# Reading a minibinder's interface with Hikeshi

The starting design is a helical minibinder of 97 residues with no dependable modelled placement on its target, the human protein Hikeshi. All structures and shifts in binding described here come from prediction, not experiment.

Target sequence: MFGCLVAGRLVQTAAQQVAEDKFVFDLPDYESINHVVVFMLGTIPFPEGMGGSVYFSYPDSNGMPVWQLLGFVTNGKPSAIFKISGLKSGEGSQHPFGAMNIVRTPSVAQIGISVELLDSMAQQTPVGNAAVSSVDSFTQFTQKMLDNFYNFASSFAVSQAQMTPSPSEMFIPANVVLKWYENFQRRLAQNPLFW

Starting binder: SDRERLIFLAKWAAILLRKALRLARQGNTEEAKELIEKAILYLRRIEKLATTPEEEEIVEQAIEAAQEALQLLEQGKPDEVEEILQEAIELLEELIQ

Computed backbone of the complex, before any changes:
Amino acid sequence: MFGCLVAGRLVQTAAQQVAEDKFVFDLPDYESINHVVVFMLGTIPFPEGMGGSVYFSYPDSNGMPVWQLLGFVTNGKPSAIFKISGLKSGEGSQHPFGAMNIVRTPSVAQIGISVELLDSMAQQTPVGNAAVSSVDSFTQFTQKMLDNFYNFASSFAVSQAQMTPSPSEMFIPANVVLKWYENFQRRLAQNPLFW
Amino acid sequence: SDRERLIFLAKWAAILLRKALRLARQGNTEEAKELIEKAILYLRRIEKLATTPEEEEIVEQAIEAAQEALQLLEQGKPDEVEEILQEAIELLEELIQ
């Protein structure tokens, strides 16, 4: 039902279901993470009048989970980017996960998603530094991924004078990679879902 | 695909029915009825997506169970509501598989 993405990591699409209406993603090595993207999988929206409250949890100095409300995902905003780099020492928020027997590992943070009525969500206040309210999560992630790909692929570019004769090898001119990068970036800026 | 949409709707309907079951256990009858009514709307959409006789029969039984649960809540029979709601949830789980 949900996806979770950190730049430079594989997309997580298999949330741990810890209750009928609660889903969790593990974030190992969370201290190196500055932003996390949470998004809805598939084409089927939330039920009318429902949405998802998104929480971040990290272990405190005693190894106990501290939960903080990051924000929401809804049919009107099916993806969101949350800043977590500044949250590792704040006070906890009210949250629906405190009674859950969620397995924890001291170096692993978690993203929790609670499916709730929109009226209930309207009474909740996210932590003040978490939301990146106007940025499309897919566009920002895709730009970072494209930059990484271009830099990586460019390191393999060879001049015609440096090519060795090998009938089983194929070469890509470096300008083709740049042209693809610029075209994909332009199309993504015009329509983040074109892909 | 219609099958993927059916599975997603069935998962949401099961969430609504499980919340209704908890509310009924707490004596929150009117809130429980509201959630069951919303779940029936999902079941009606699932009914339109069903493509096999097995799927059609399962969703029909789930609708009937949810409607019976509404009647039992009006009669103040919470123990019988729990059994009927559990039956509807199990039918939805069967449909998801």

Residues belong to the binder unless marked as the target's. Each mutant is made from, and compared with, the best design so far, called the incumbent.

## Helices 1 and 2 at the target's loops

What does F8->T, in helix 1, do?

Result: The mutant ranks far higher and becomes the incumbent. The binder gains a defined position, with T8 against the target's loop residue I44. The phenylalanine ring may be too bulky for this spot.

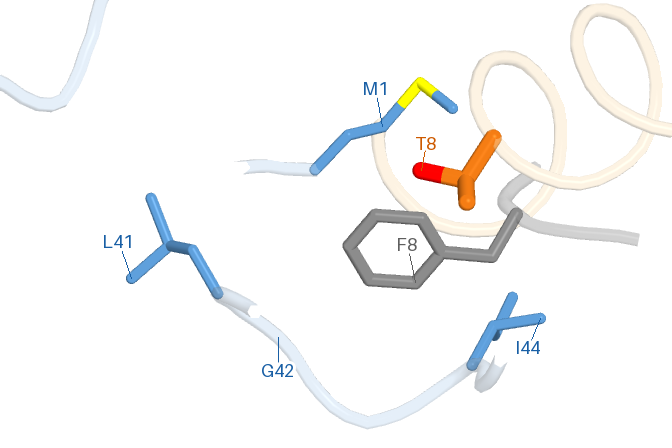
F8->T near target M1, L41, G42 and I44, with the old side chain gray, the new one orange and target residues blue. In every panel, a dashed line is a polar contact in that particular model; some don't hold up in repeat predictions, and the text doesn't count them.

How does K38->H, in helix 2, fare?

Result: Computed binding goes down, so K38 stays. Lysine hydrogen-bonds to the backbone of target E48, whereas histidine only rests against that residue, probably lacking the reach to make the bond.

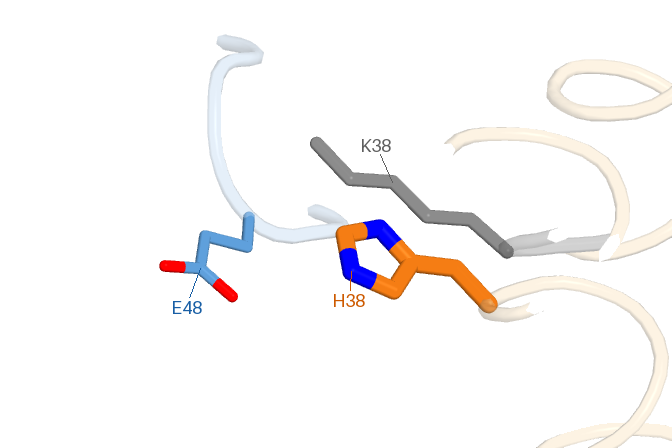
K38->H beside target E48.

What happens with T8->L and I15->M together?

Result: The pair ranks far lower and is discarded. In the incumbent, T8 meets target I44 and I15 nestles among target E20, D21, M50 and V115; the mutant cannot be placed reliably. Flexible methionine may fill that niche poorly, though neither edit is tested alone.

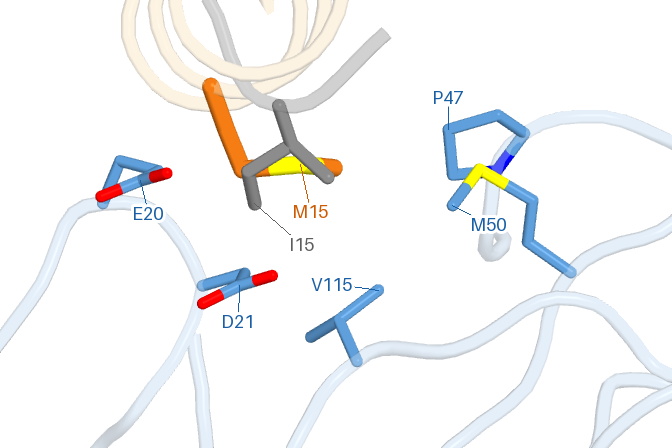
I15->M among target E20, D21, P47, M50 and V115.

And if T8->L comes with K19->M?

Result: This mutant is predicted to bind worse and is dropped. L8 contacts target M1 and I44. M19 leans on target L117 but, having no charged amine, forfeits lysine's salt bridge to target D21 and hydrogen bond to the target V115 backbone, a plausible cost.

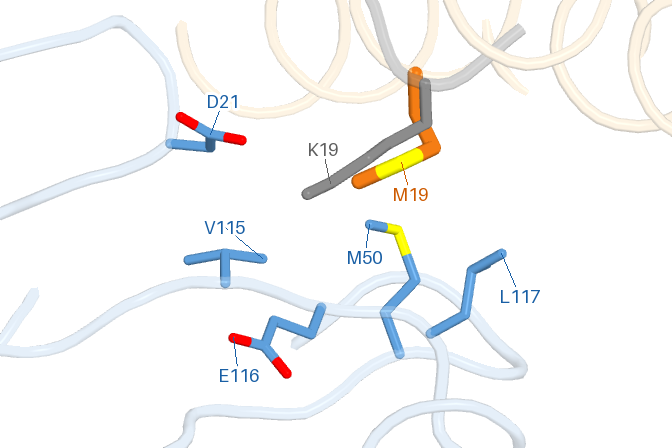
K19->M near target D21, M50, V115 and L117.

## Around target L117, I44 and E20

What is the effect of R22->E, E31->R and L35->F?

Result: Computed binding holds about level, and the incumbent stands. E22 removes a like-charge pairing with target K22, R31 forms a salt bridge to target D119, and F35 lies against target L117 as leucine does. K19 loses its bridge to target D21, perhaps offsetting the gains.

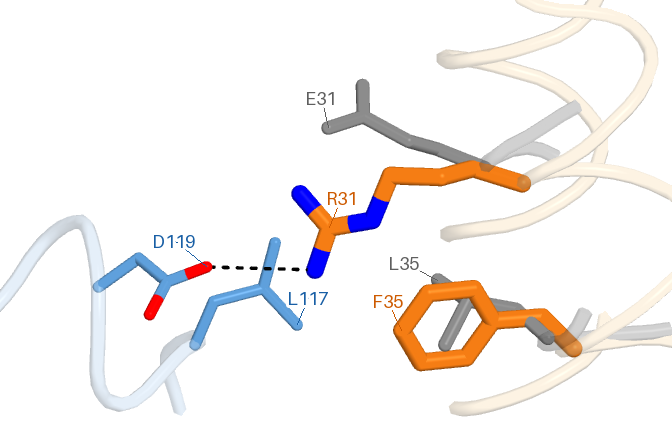
L35->F and E31->R beside target L117 and D119.

Where does T8->L rank when paired with Q86->R, in helix 4?

Result: It ranks lower, and neither edit is kept. Position 86 has no lasting target contact either way, so suspicion falls on leucine. Both T8 and L8 meet target I44, however, and the contacts offer little explanation beyond R5 slipping off that residue.

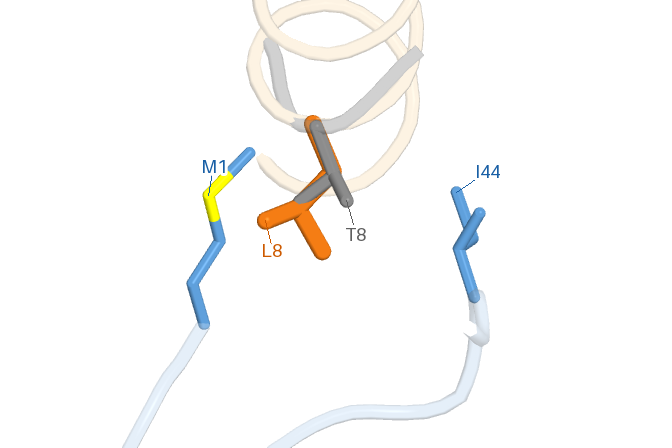
T8->L next to target M1 and I44.

What follows from L23->F and E93->K?

Result: The pair is predicted to improve binding and is carried forward. F23 settles against target L117, which leucine only grazes. K93 turns a like-charge encounter with target E20 into a salt bridge. Either change could contribute.

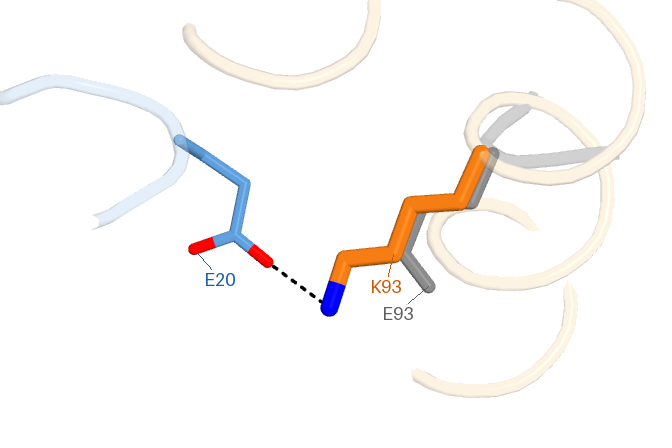
E93->K beside target E20.

How do T8->L, F23->Y and K93->E compare?

Result: Computed binding goes down sharply, leaving the incumbent in place. L8 still meets target I44, but the more polar Y23 only brushes target L117, and E93 gives up the bridge to target E20. Several costs may be adding up.

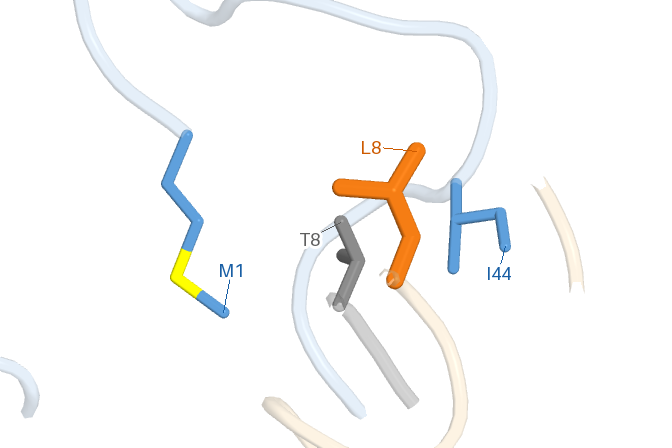
T8->L with target M1 and I44.

What comes of K19->R, Y42->I and K93->R?

Result: The mutant ranks far lower and is set aside. The incumbent's lysines pair with target D21 and E20, and its Y42 lies on target P47; the mutant has no trustworthy placement. Charge is preserved, so the cause may be arginine's bulkier tip, the lost aromatic ring, or both.

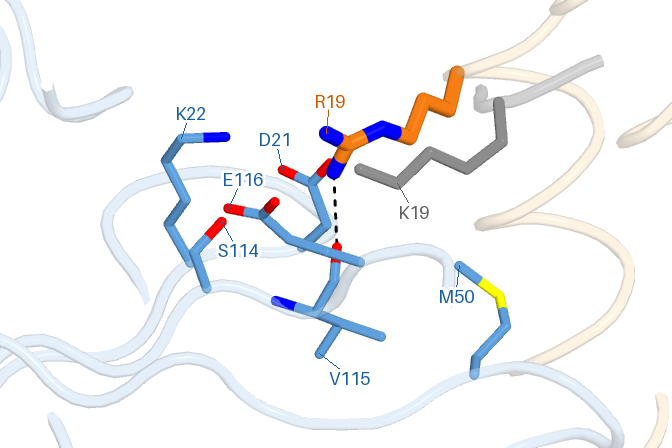
K19->R near target D21, K22, M50 and V115.

What about T8->I, R22->E, F23->L, E31->R and L41->E at once?

Result: This set ranks slightly higher, and the mutant becomes the incumbent. I8 and L23 maintain contact with target I44 and L117 respectively, R31 gains a bridge to target D119, and position 41 stays off the interface. E22 trades a bridge to target D21 for a like-charge pairing, which may limit the net gain.

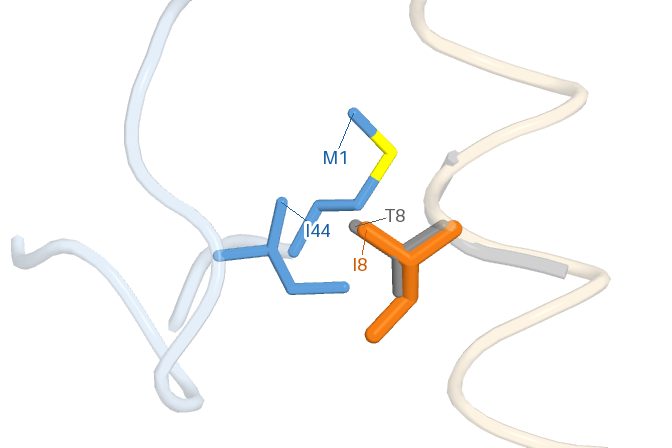
T8->I beside target M1 and I44.

## Helix 4 and the interface rim

What do Q26->K and I96->Y do?

Result: They are predicted to boost binding, and both are kept. Position 26 makes no sustained target contact before or after, while Y96 just reaches target Q17 and E20, as isoleucine does not. Such faint contacts do not explain the gain.

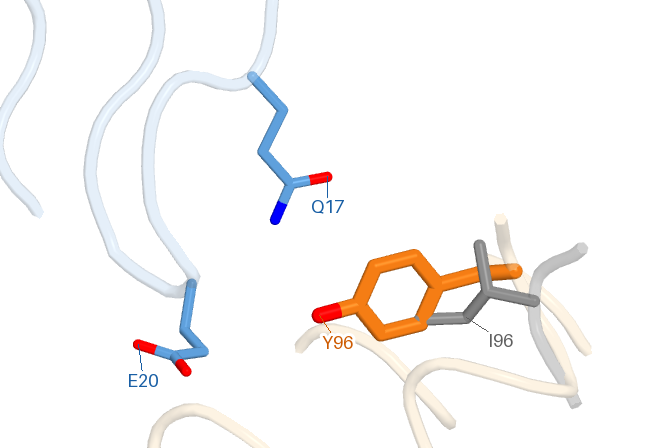
I96->Y near target Q17 and E20.

What if K26->Q and Y96->I accompany L35->F?

Result: The combination is predicted to diminish binding and is not adopted. F35 sits more firmly on target L117, but L23 loses that contact, and I96 no longer reaches target Q17 or E20. Undoing the previous pair could account for the drop without any harm from F35.

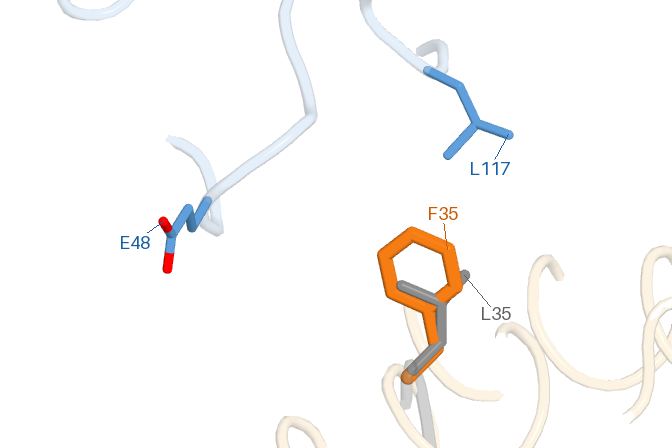
L35->F near target E48 and L117.

How does I89->H fare alone?

Result: It is predicted to impair binding, so I89 remains. Isoleucine presses against target E20, while histidine hardly reaches it. A branched aliphatic group may fit better along the glutamate's carbon stem.

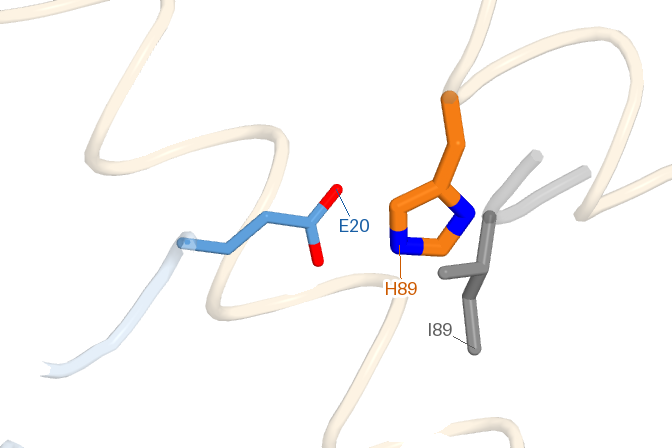
I89->H beside target E20.

## Near target E20, D21 and E48

Where do I8->L, R18->K and L23->N leave the design?

Result: It ranks about the same, and the incumbent is retained. L8 keeps isoleucine's contacts with target M1 and I44. K18 bridges to target D21 as well as E20, arginine's partner, while polar N23 largely lets go of target L117. Gains and losses may cancel, or leucine may be tolerated in this setting.

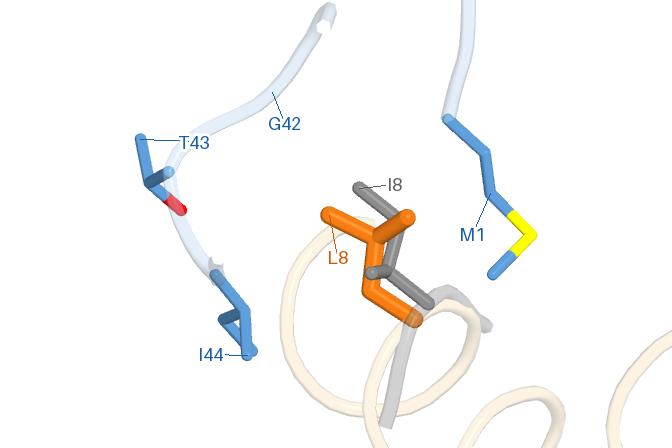
I8->L near target M1, G42, T43 and I44.

What is the effect of E34->Y and E90->R?

Result: Predicted binding is essentially unchanged, and neither edit is taken up. Y34 skims target E48, where glutamate has no stable contact. R90 removes a negative charge near target E20 but finds no partner, suggesting that both positions are peripheral.

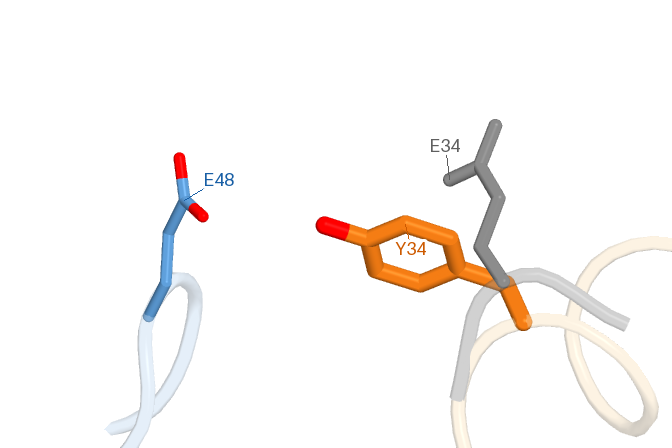
E34->Y beside target E48.

## The whole interface

The best design overall is the mutant that introduces Q26->K and I96->Y. It ranks far higher than the start, from which it also differs by F8->I, R22->E, E31->R, L41->E and E93->K.

Final binder: SDRERLIILAKWAAILLRKALELARKGNTERAKELIEKAIEYLRRIEKLATTPEEEEIVEQAIEAAQEALQLLEQGKPDEVEEILQEAIELLKELYQ

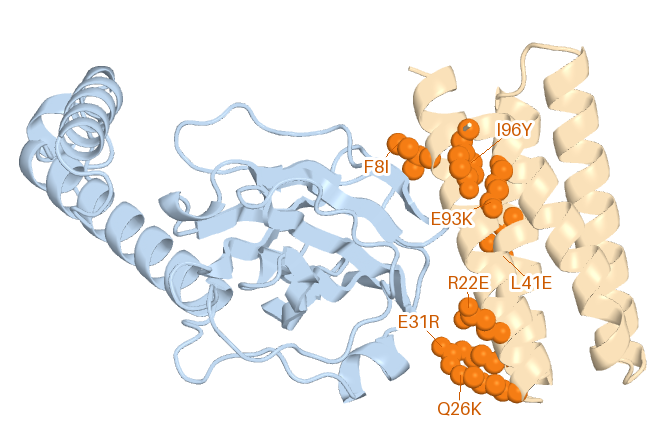
The final complex, with the target pale blue, the binder pale orange and side chains that differ from the start as orange spheres.

The predictions favor a largely nonpolar face on helix 1. W12, never edited, lies against target M1, M40, P45 to P47 and V115 and hydrogen-bonds to the loop backbone. I15 and L16 cover target M50, threonine or isoleucine at position 8 meets target I44, and leucine or phenylalanine at 23 meets target L117. From other helices, Y42 rests on target P47 and I89 on target E20.

Around this face, the favored designs answer the target's acids with positive side chains: K19 for target D21, R18 and K93 for target E20, and R31 for target D119.

The predictions argue against phenylalanine at 8 and histidine at 38 or 89. On the weaker evidence of combined edits, they also discourage methionine at 15, replacing K19, Y42 or K93, and, in most settings, leucine at 8.